# A minibinder against a HicA family toxin

A lone tyrosine sat on a loop of the binding site, which also took in strand residues and a helix bearing two arginines. The target was a bacterial HicA family toxin from a type II toxin-antitoxin system, and its partner was a 74-residue minibinder. All structures were modelled, and the effects on binding were predicted from them, not measured.

Target sequence: MSSLPSVSGMDAIRAFAAHGFELDRVTGSHHILKKDGHAYLLSVPVHGNQSLKSGTLRGLIRASGLTVDQFREALG

Starting binder: MLLELVNELYDMVTDEDLKNVIYLYKINVEGGNEAFDVDEGIAMMEDFLSIDVSEEERKEAKEVLKLLKEYKNQ

Here is the predicted structure of the unmutated complex.
Amino acid sequence: MSSLPSVSGMDAIRAFAAHGFELDRVTGSHHILKKDGHAYLLSVPVHGNQSLKSGTLRGLIRASGLTVDQFREALG
Amino acid sequence: MLLELVNELYDMVTDEDLKNVIYLYKINVEGGNEAFDVDEGIAMMEDFLSIDVSEEERKEAKEVLKLLKEYKNQ
Repeated sequence: MSSLPSVSGMDAIRAFAAHGFELDRVTGSHHILKKDGHAYLLSVPVHGNQSLKSGTLRGLIRASGLTVDQFREALG
Repeated sequence: MLLELVNELYDMVTDEDLKNVIYLYKINVEGGNEAFDVDEGIAMMEDFLSIDVSEEERKEAKEVLKLLKEYKNQ
């Protein structure tokens, strides 16, 4: 069991990038990520070094198909 | 239609955390991917409710869940 980490939007983007998610476009504060062969676009809000809210991060991890542990490992 | 409902859900939600989750769902429904049906929306709300969220977030998420389930059953 792993609790959700405290990470900024940009930190999350780097973690998702380690798993093949690439920047598709930026819409407002949201960075839209896409991974070839993966159905879900990820919408990551970026507000400087502000940590992502828990529900937001949980939803992104779910949409990415990663486990929380895989996401944590990708953070480095 | 599902997209019309999702846009209404996005507009009604006030909590920033939940609004980000609804936005994630909305852009994927807009993309036309059949994987993003009403069942996925229900699963996303149930997942949101499984974490320790505020009473306000929980109340709004339960309303979203109710509306999605009503849509599914029509």

The binder's helix 2 ran from target Lys53, Gly55 and Thr56 toward the loop carrying target Tyr40, while its helix 3 faced target Arg58 and Arg62. Each trial mutated the current lead, the best binder up to that point.

## Helices 2 and 3 against the target helix

For the p.Asn20Ser + p.Met44Leu variant, predicted affinity improved. Binder Ser20 still touched target Thr56 but lacked the asparagine's hydrogen bond, and binder Leu44 grazed target Gly59 as well as Arg62. Elsewhere, binder Asp17, Leu24 and Asp47 gained contacts with target Thr56, Ala63 and Arg62, respectively, suggesting better seating overall. Both mutations were carried forward.

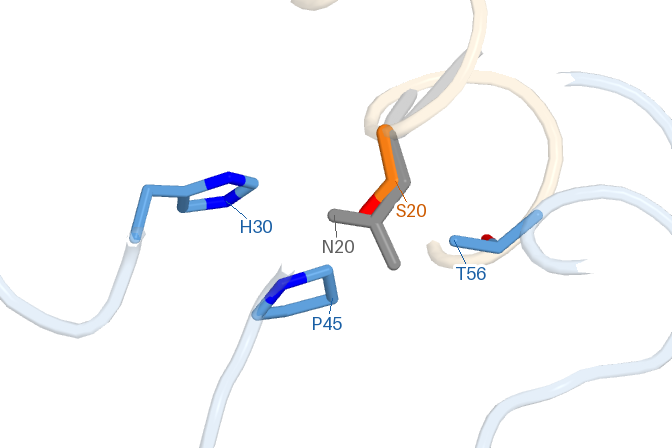
The p.Asn20Ser site, with the old side chain gray, the new one orange, and target His30, Pro45 and Thr56 blue. Only one of the repeated predictions is pictured each time, with dashes for its possible hydrogen bonds; the description keeps to bonds found in a majority of the models.

Introducing p.Glu16Asp + p.Asp17Leu lowered predicted affinity sharply. Both original residues had rested against target Lys53, and binder Asp17 had hydrogen-bonded to the backbone of target Gly55 and Thr56. No reliable pose emerged. Aspartate suits the exposed amides at the start of a helix, so losing that cap was a plausible cause.

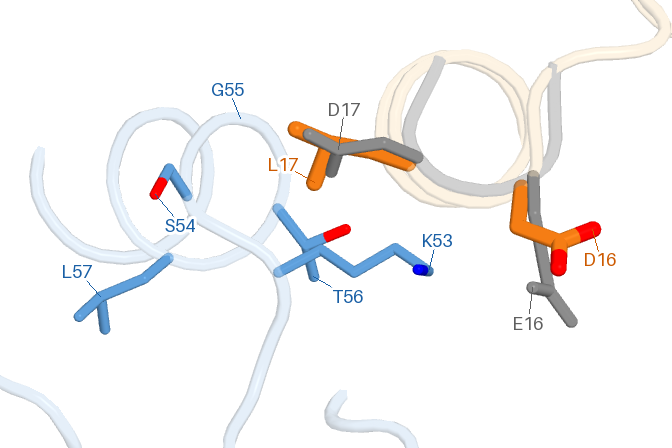
Mutations p.Glu16Asp + p.Asp17Leu laid onto the earlier pose, beside target Lys53, Gly55 and Thr56.

Computed binding after p.Asn33Met + p.Asp47Gln was far worse than that of the current lead. Binder Asn33 had only brushed target Ala39, whereas binder Asp47 had formed salt bridges with target Arg58 and Arg62. The missing charge may have mattered, though the variant could not be placed with confidence.

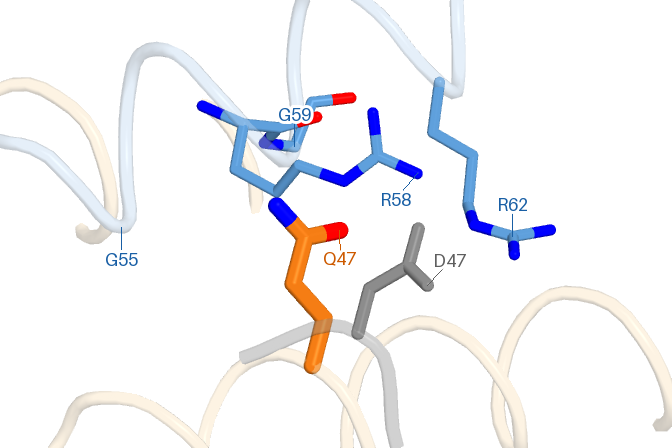
Mutation p.Asp47Gln laid onto the earlier pose, near target Arg58 and Arg62.

## The hydrophobic centre

The p.Glu16Arg + p.Leu24Lys mutant was expected to bind far less avidly than the current lead. Its pose was uncertain, but binder Leu24 had nestled among target Leu42, Gly59, Leu60 and Ala63, where burying a lysine would probably be costly. Binder Arg16 might also have repelled target Lys53.

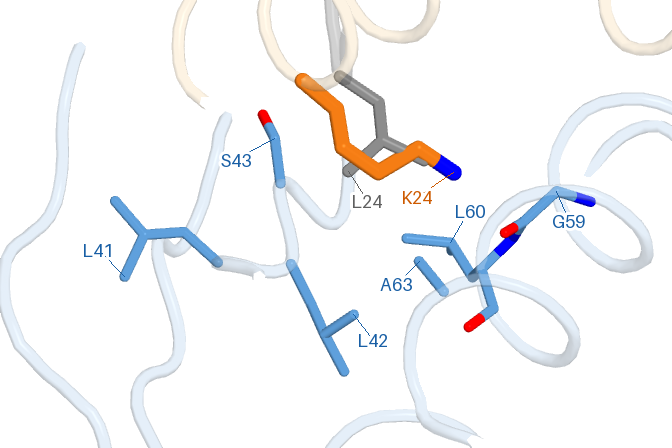
Mutation p.Leu24Lys among target Leu42, Gly59, Leu60 and Ala63.

For p.Leu24Ile + p.Phe48Ala, modelled affinity declined steeply, and no dependable complex was obtained. Isoleucine branches nearer the backbone and may have fitted the leucine's patch poorly, while alanine removed the ring that had covered target Gly55. Either could have been responsible.

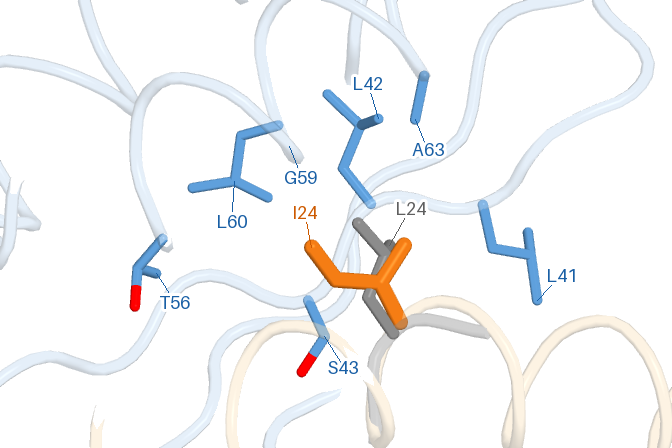
Mutation p.Leu24Ile with target Leu42, Thr56, Leu60 and Ala63.

The p.Ser20Glu + p.Leu24Glu pair greatly reduced predicted affinity. Binder Glu20 reached beyond target Thr56 to touch Pro45 and hydrogen-bond to His30. Binder Glu24 bonded to the backbone of target Ser43 but abandoned Gly59, Leu60 and Ala63, and the salt bridge from binder Asp47 to target Arg62 disappeared. The new polar contacts apparently could not repay those losses.

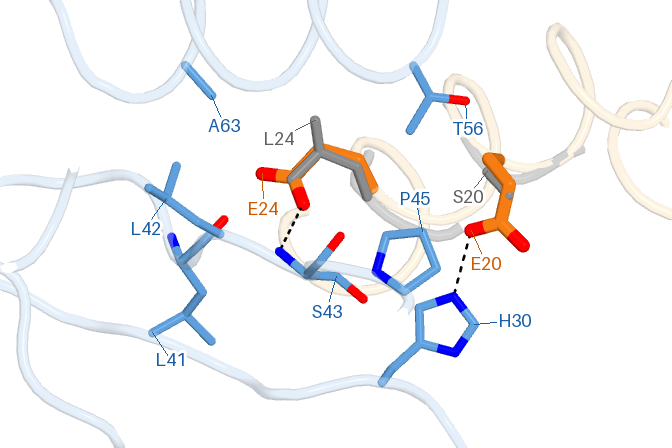
Mutations p.Ser20Glu + p.Leu24Glu with target His30, Leu42, Ser43 and Thr56.

## The first turn of the target helix

After p.Asp17Asn + p.Ile51Thr, predicted binding was much weaker than the current lead's. Binder Asn17 kept a hydrogen bond to target Thr56 but lost those to the target backbone, suggesting that a neutral amide capped the helix poorly. Binder Thr51 retained target Ser54 and Arg58 and added Gly55, while binder Asp47 lost its salt bridge to Arg58.

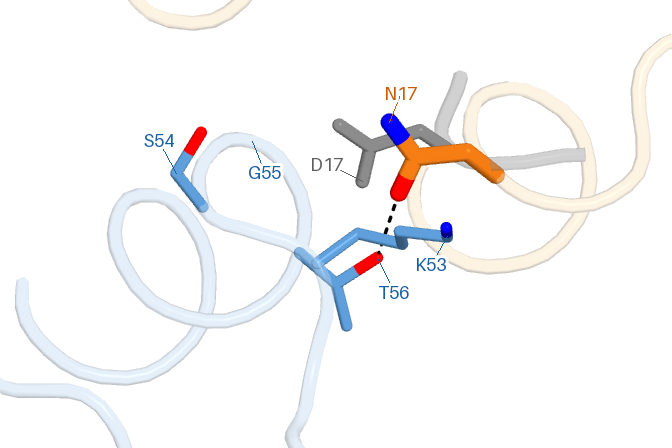
Mutation p.Asp17Asn beside target Lys53, Ser54, Gly55 and Thr56.

The p.Asp17Leu + p.Tyr23Trp mutant was predicted to hold the target far less tightly than the current lead. Leucine again removed the capping carboxylate, and tryptophan enlarged a ring that had lain against target His30 and Ser43. With no trustworthy pose, the cap remained only a suspect.

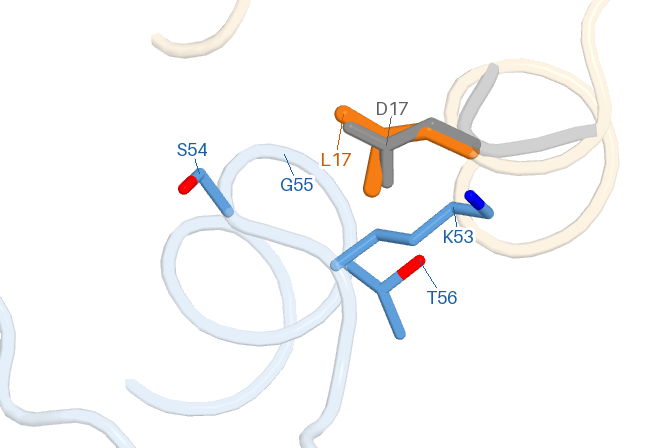
Mutation p.Asp17Leu laid onto the earlier pose, with target Lys53 through Thr56.

## The tyrosine loop and the length of helix 2

For the p.Gly31Arg + p.Phe36Ile variant, computed affinity improved greatly. Binder Gly31 had made no steady contact, but arginine reached the target loop, hydrogen-bonding to the Ala39 backbone and lying against Leu41. Binder Ile36 preserved the phenylalanine's contacts with target Ala39 and Tyr40, and binder Ser20 gained a hydrogen bond to target Thr56. The arginine's reach offered an explanation, although neither mutation was tested alone. Both entered the current lead.

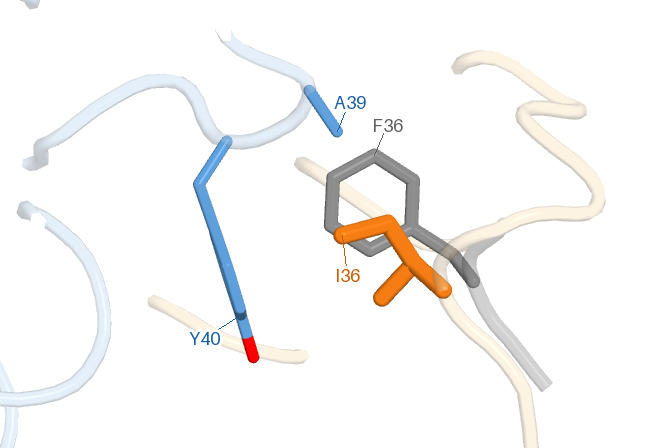
Mutation p.Phe36Ile next to target Ala39 and Tyr40.

Making p.Asp17Tyr + p.Arg31Gly cut predicted affinity severely and left no convincing pose. The pair removed side chains that had bonded to target backbone at Gly55, Thr56 and Ala39, probably loosening both ends of binder helix 2.

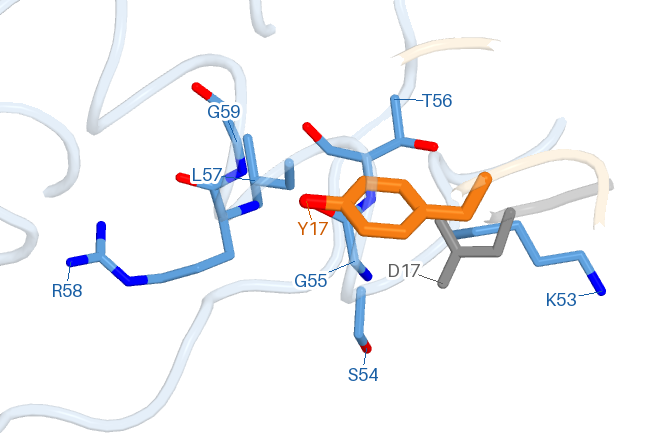
Mutation p.Asp17Tyr laid onto the earlier pose, with target Lys53 through Gly59.

Modelled binding after p.Asn28Phe + p.Leu44Met fell far below that of the current lead. Binder Asn28 had touched target Tyr40 and hydrogen-bonded to the Leu41 backbone, a bond that a phenyl ring could not supply. Binder Leu44, which had leaned on target Arg62, reverted to methionine. The pose was too uncertain to show what replaced these contacts.

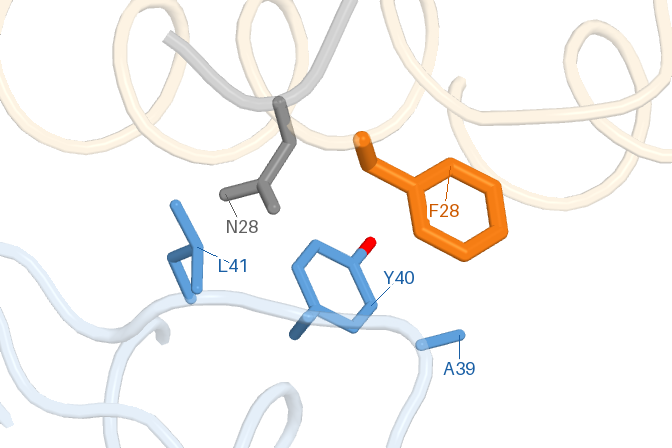
Mutation p.Asn28Phe beside target Ala39, Tyr40 and Leu41.

## The rim of the site

The p.Tyr23Trp + p.Asn33Leu mutant was expected to bind about as well as the current lead, and was not kept. Binder Trp23 traded packing against target His30 and Ser43 for a hydrogen bond to Ser43. Binder Leu33 merely skimmed target Ala39, whose backbone the asparagine had bonded. This tolerance of tryptophan pointed to p.Asp17Leu as the trouble in their earlier pairing.

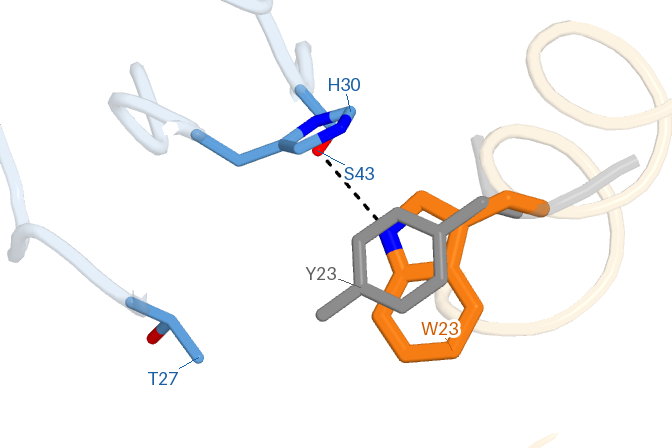
Mutation p.Tyr23Trp with target Thr27, His30 and Ser43.

For p.Glu40Phe + p.Ile51Leu, predicted affinity rose. Binder Phe40 gave up the glutamate's hydrogen bond to target Tyr40 but packed against Tyr40, Arg62 and Ala63, whose nonpolar surfaces plausibly suited a ring. Binder Leu51 kept target Ser54 and released Arg58, while binder Val21 came against target Gly55. The two mutations were carried forward together, their separate contributions unknown.

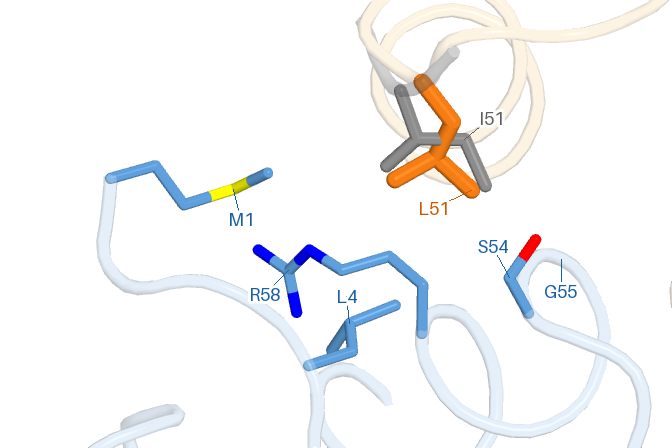
Mutation p.Ile51Leu near target Met1, Leu4, Ser54 and Arg58.

## The strand face and target Thr56

Introducing p.Tyr23Phe + p.Ile27Val left computed affinity essentially unchanged. Binder Phe23 met target His30 and Ser43 as tyrosine had, so the hydroxyl seemed dispensable. The shorter binder Val27 held target Ile32 but lost Ser43, which binder Leu24 picked up. The current lead stood.

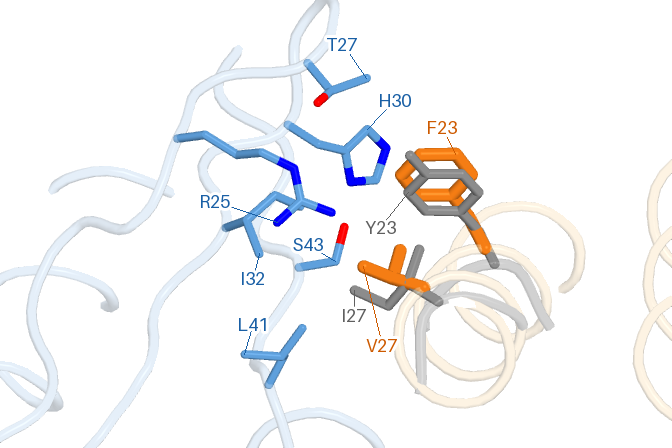
Mutations p.Tyr23Phe + p.Ile27Val with target His30, Ile32 and Ser43.

Predicted binding after p.Ser20Asn + p.Tyr23Phe was on par with that of the current lead. Binder Asn20 hydrogen-bonded to target Thr56 just as serine had, and binder Phe23 again preserved the ring contacts. Neither was adopted.

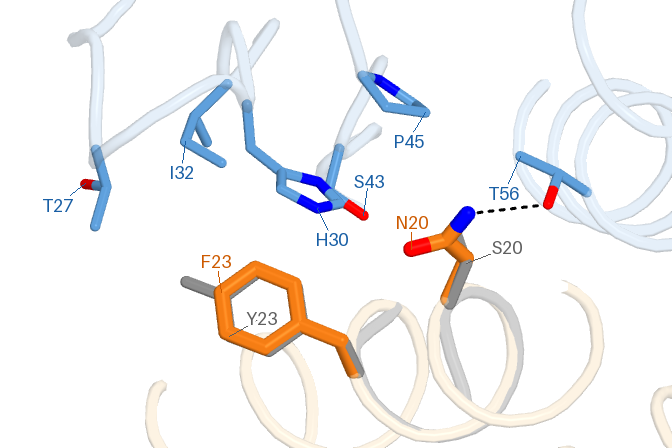
Mutations p.Ser20Asn + p.Tyr23Phe with target His30, Ser43 and Thr56.

The p.Ser20Asn + p.Ile27Val mutant was expected to bind much as the current lead did, and was also set aside. The bond to target Thr56 persisted, while binder Val27 only grazed target Ile32, Leu41 and Ser43. Close packing there appeared to matter little.

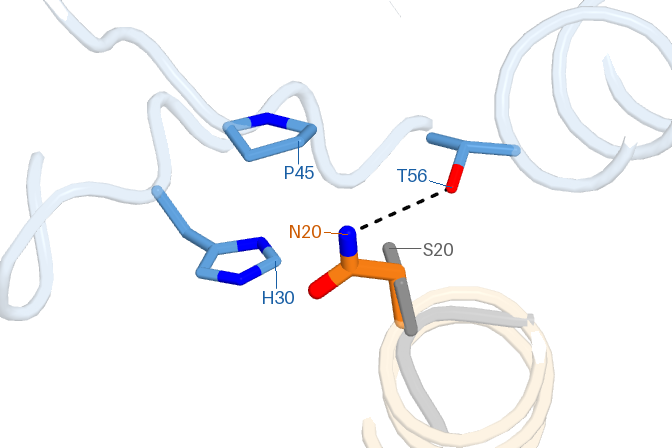
Mutation p.Ser20Asn beside target His30, Pro45 and Thr56.

## The whole interface

The best design carried p.Asn20Ser + p.Gly31Arg + p.Phe36Ile + p.Glu40Phe + p.Met44Leu + p.Ile51Leu. It was predicted to bind far better than the starting binder, through a confidently modelled interface.

Final binder: MLLELVNELYDMVTDEDLKSVIYLYKINVERGNEAIDVDFGIALMEDFLSLDVSEEERKEAKEVLKLLKEYKNQ

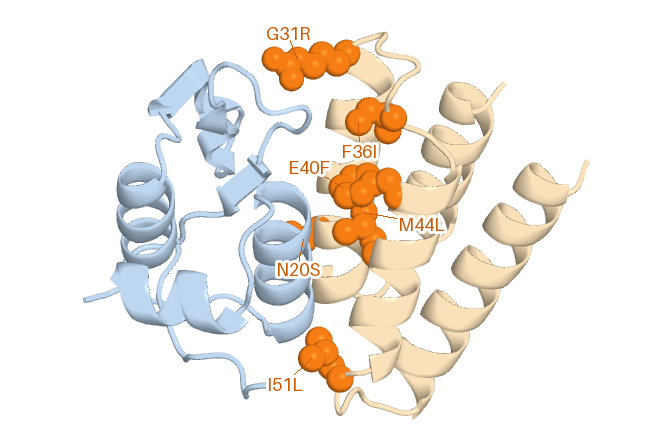
The final complex, with the target pale blue, the binder pale orange, and side chains that differ from the start as orange spheres.

The predictions favored a binder that gripped target backbone at both ends of helix 2, with Asp17 at target Gly55 and Thr56, and Asn28 and Arg31 at target Leu41 and Ala39. Between them, they favored binder Leu24 on the hydrophobic patch. On binder helix 3, the preferred set was Phe40 beside target Tyr40, nonpolar Leu44 and Phe48 over the target's helical glycines, and acidic Asp47 facing its arginines.

Binder position 20 accepted serine or asparagine, 23 any aromatic tried, and 27 isoleucine or valine. Because mutations came in pairs, individual roles remained inferences, but the predictions argued against replacing binder Asp17, putting charge or a β-branch at 24, neutralizing 47, swapping the amide at 28 for a ring, or stripping the ring from 48.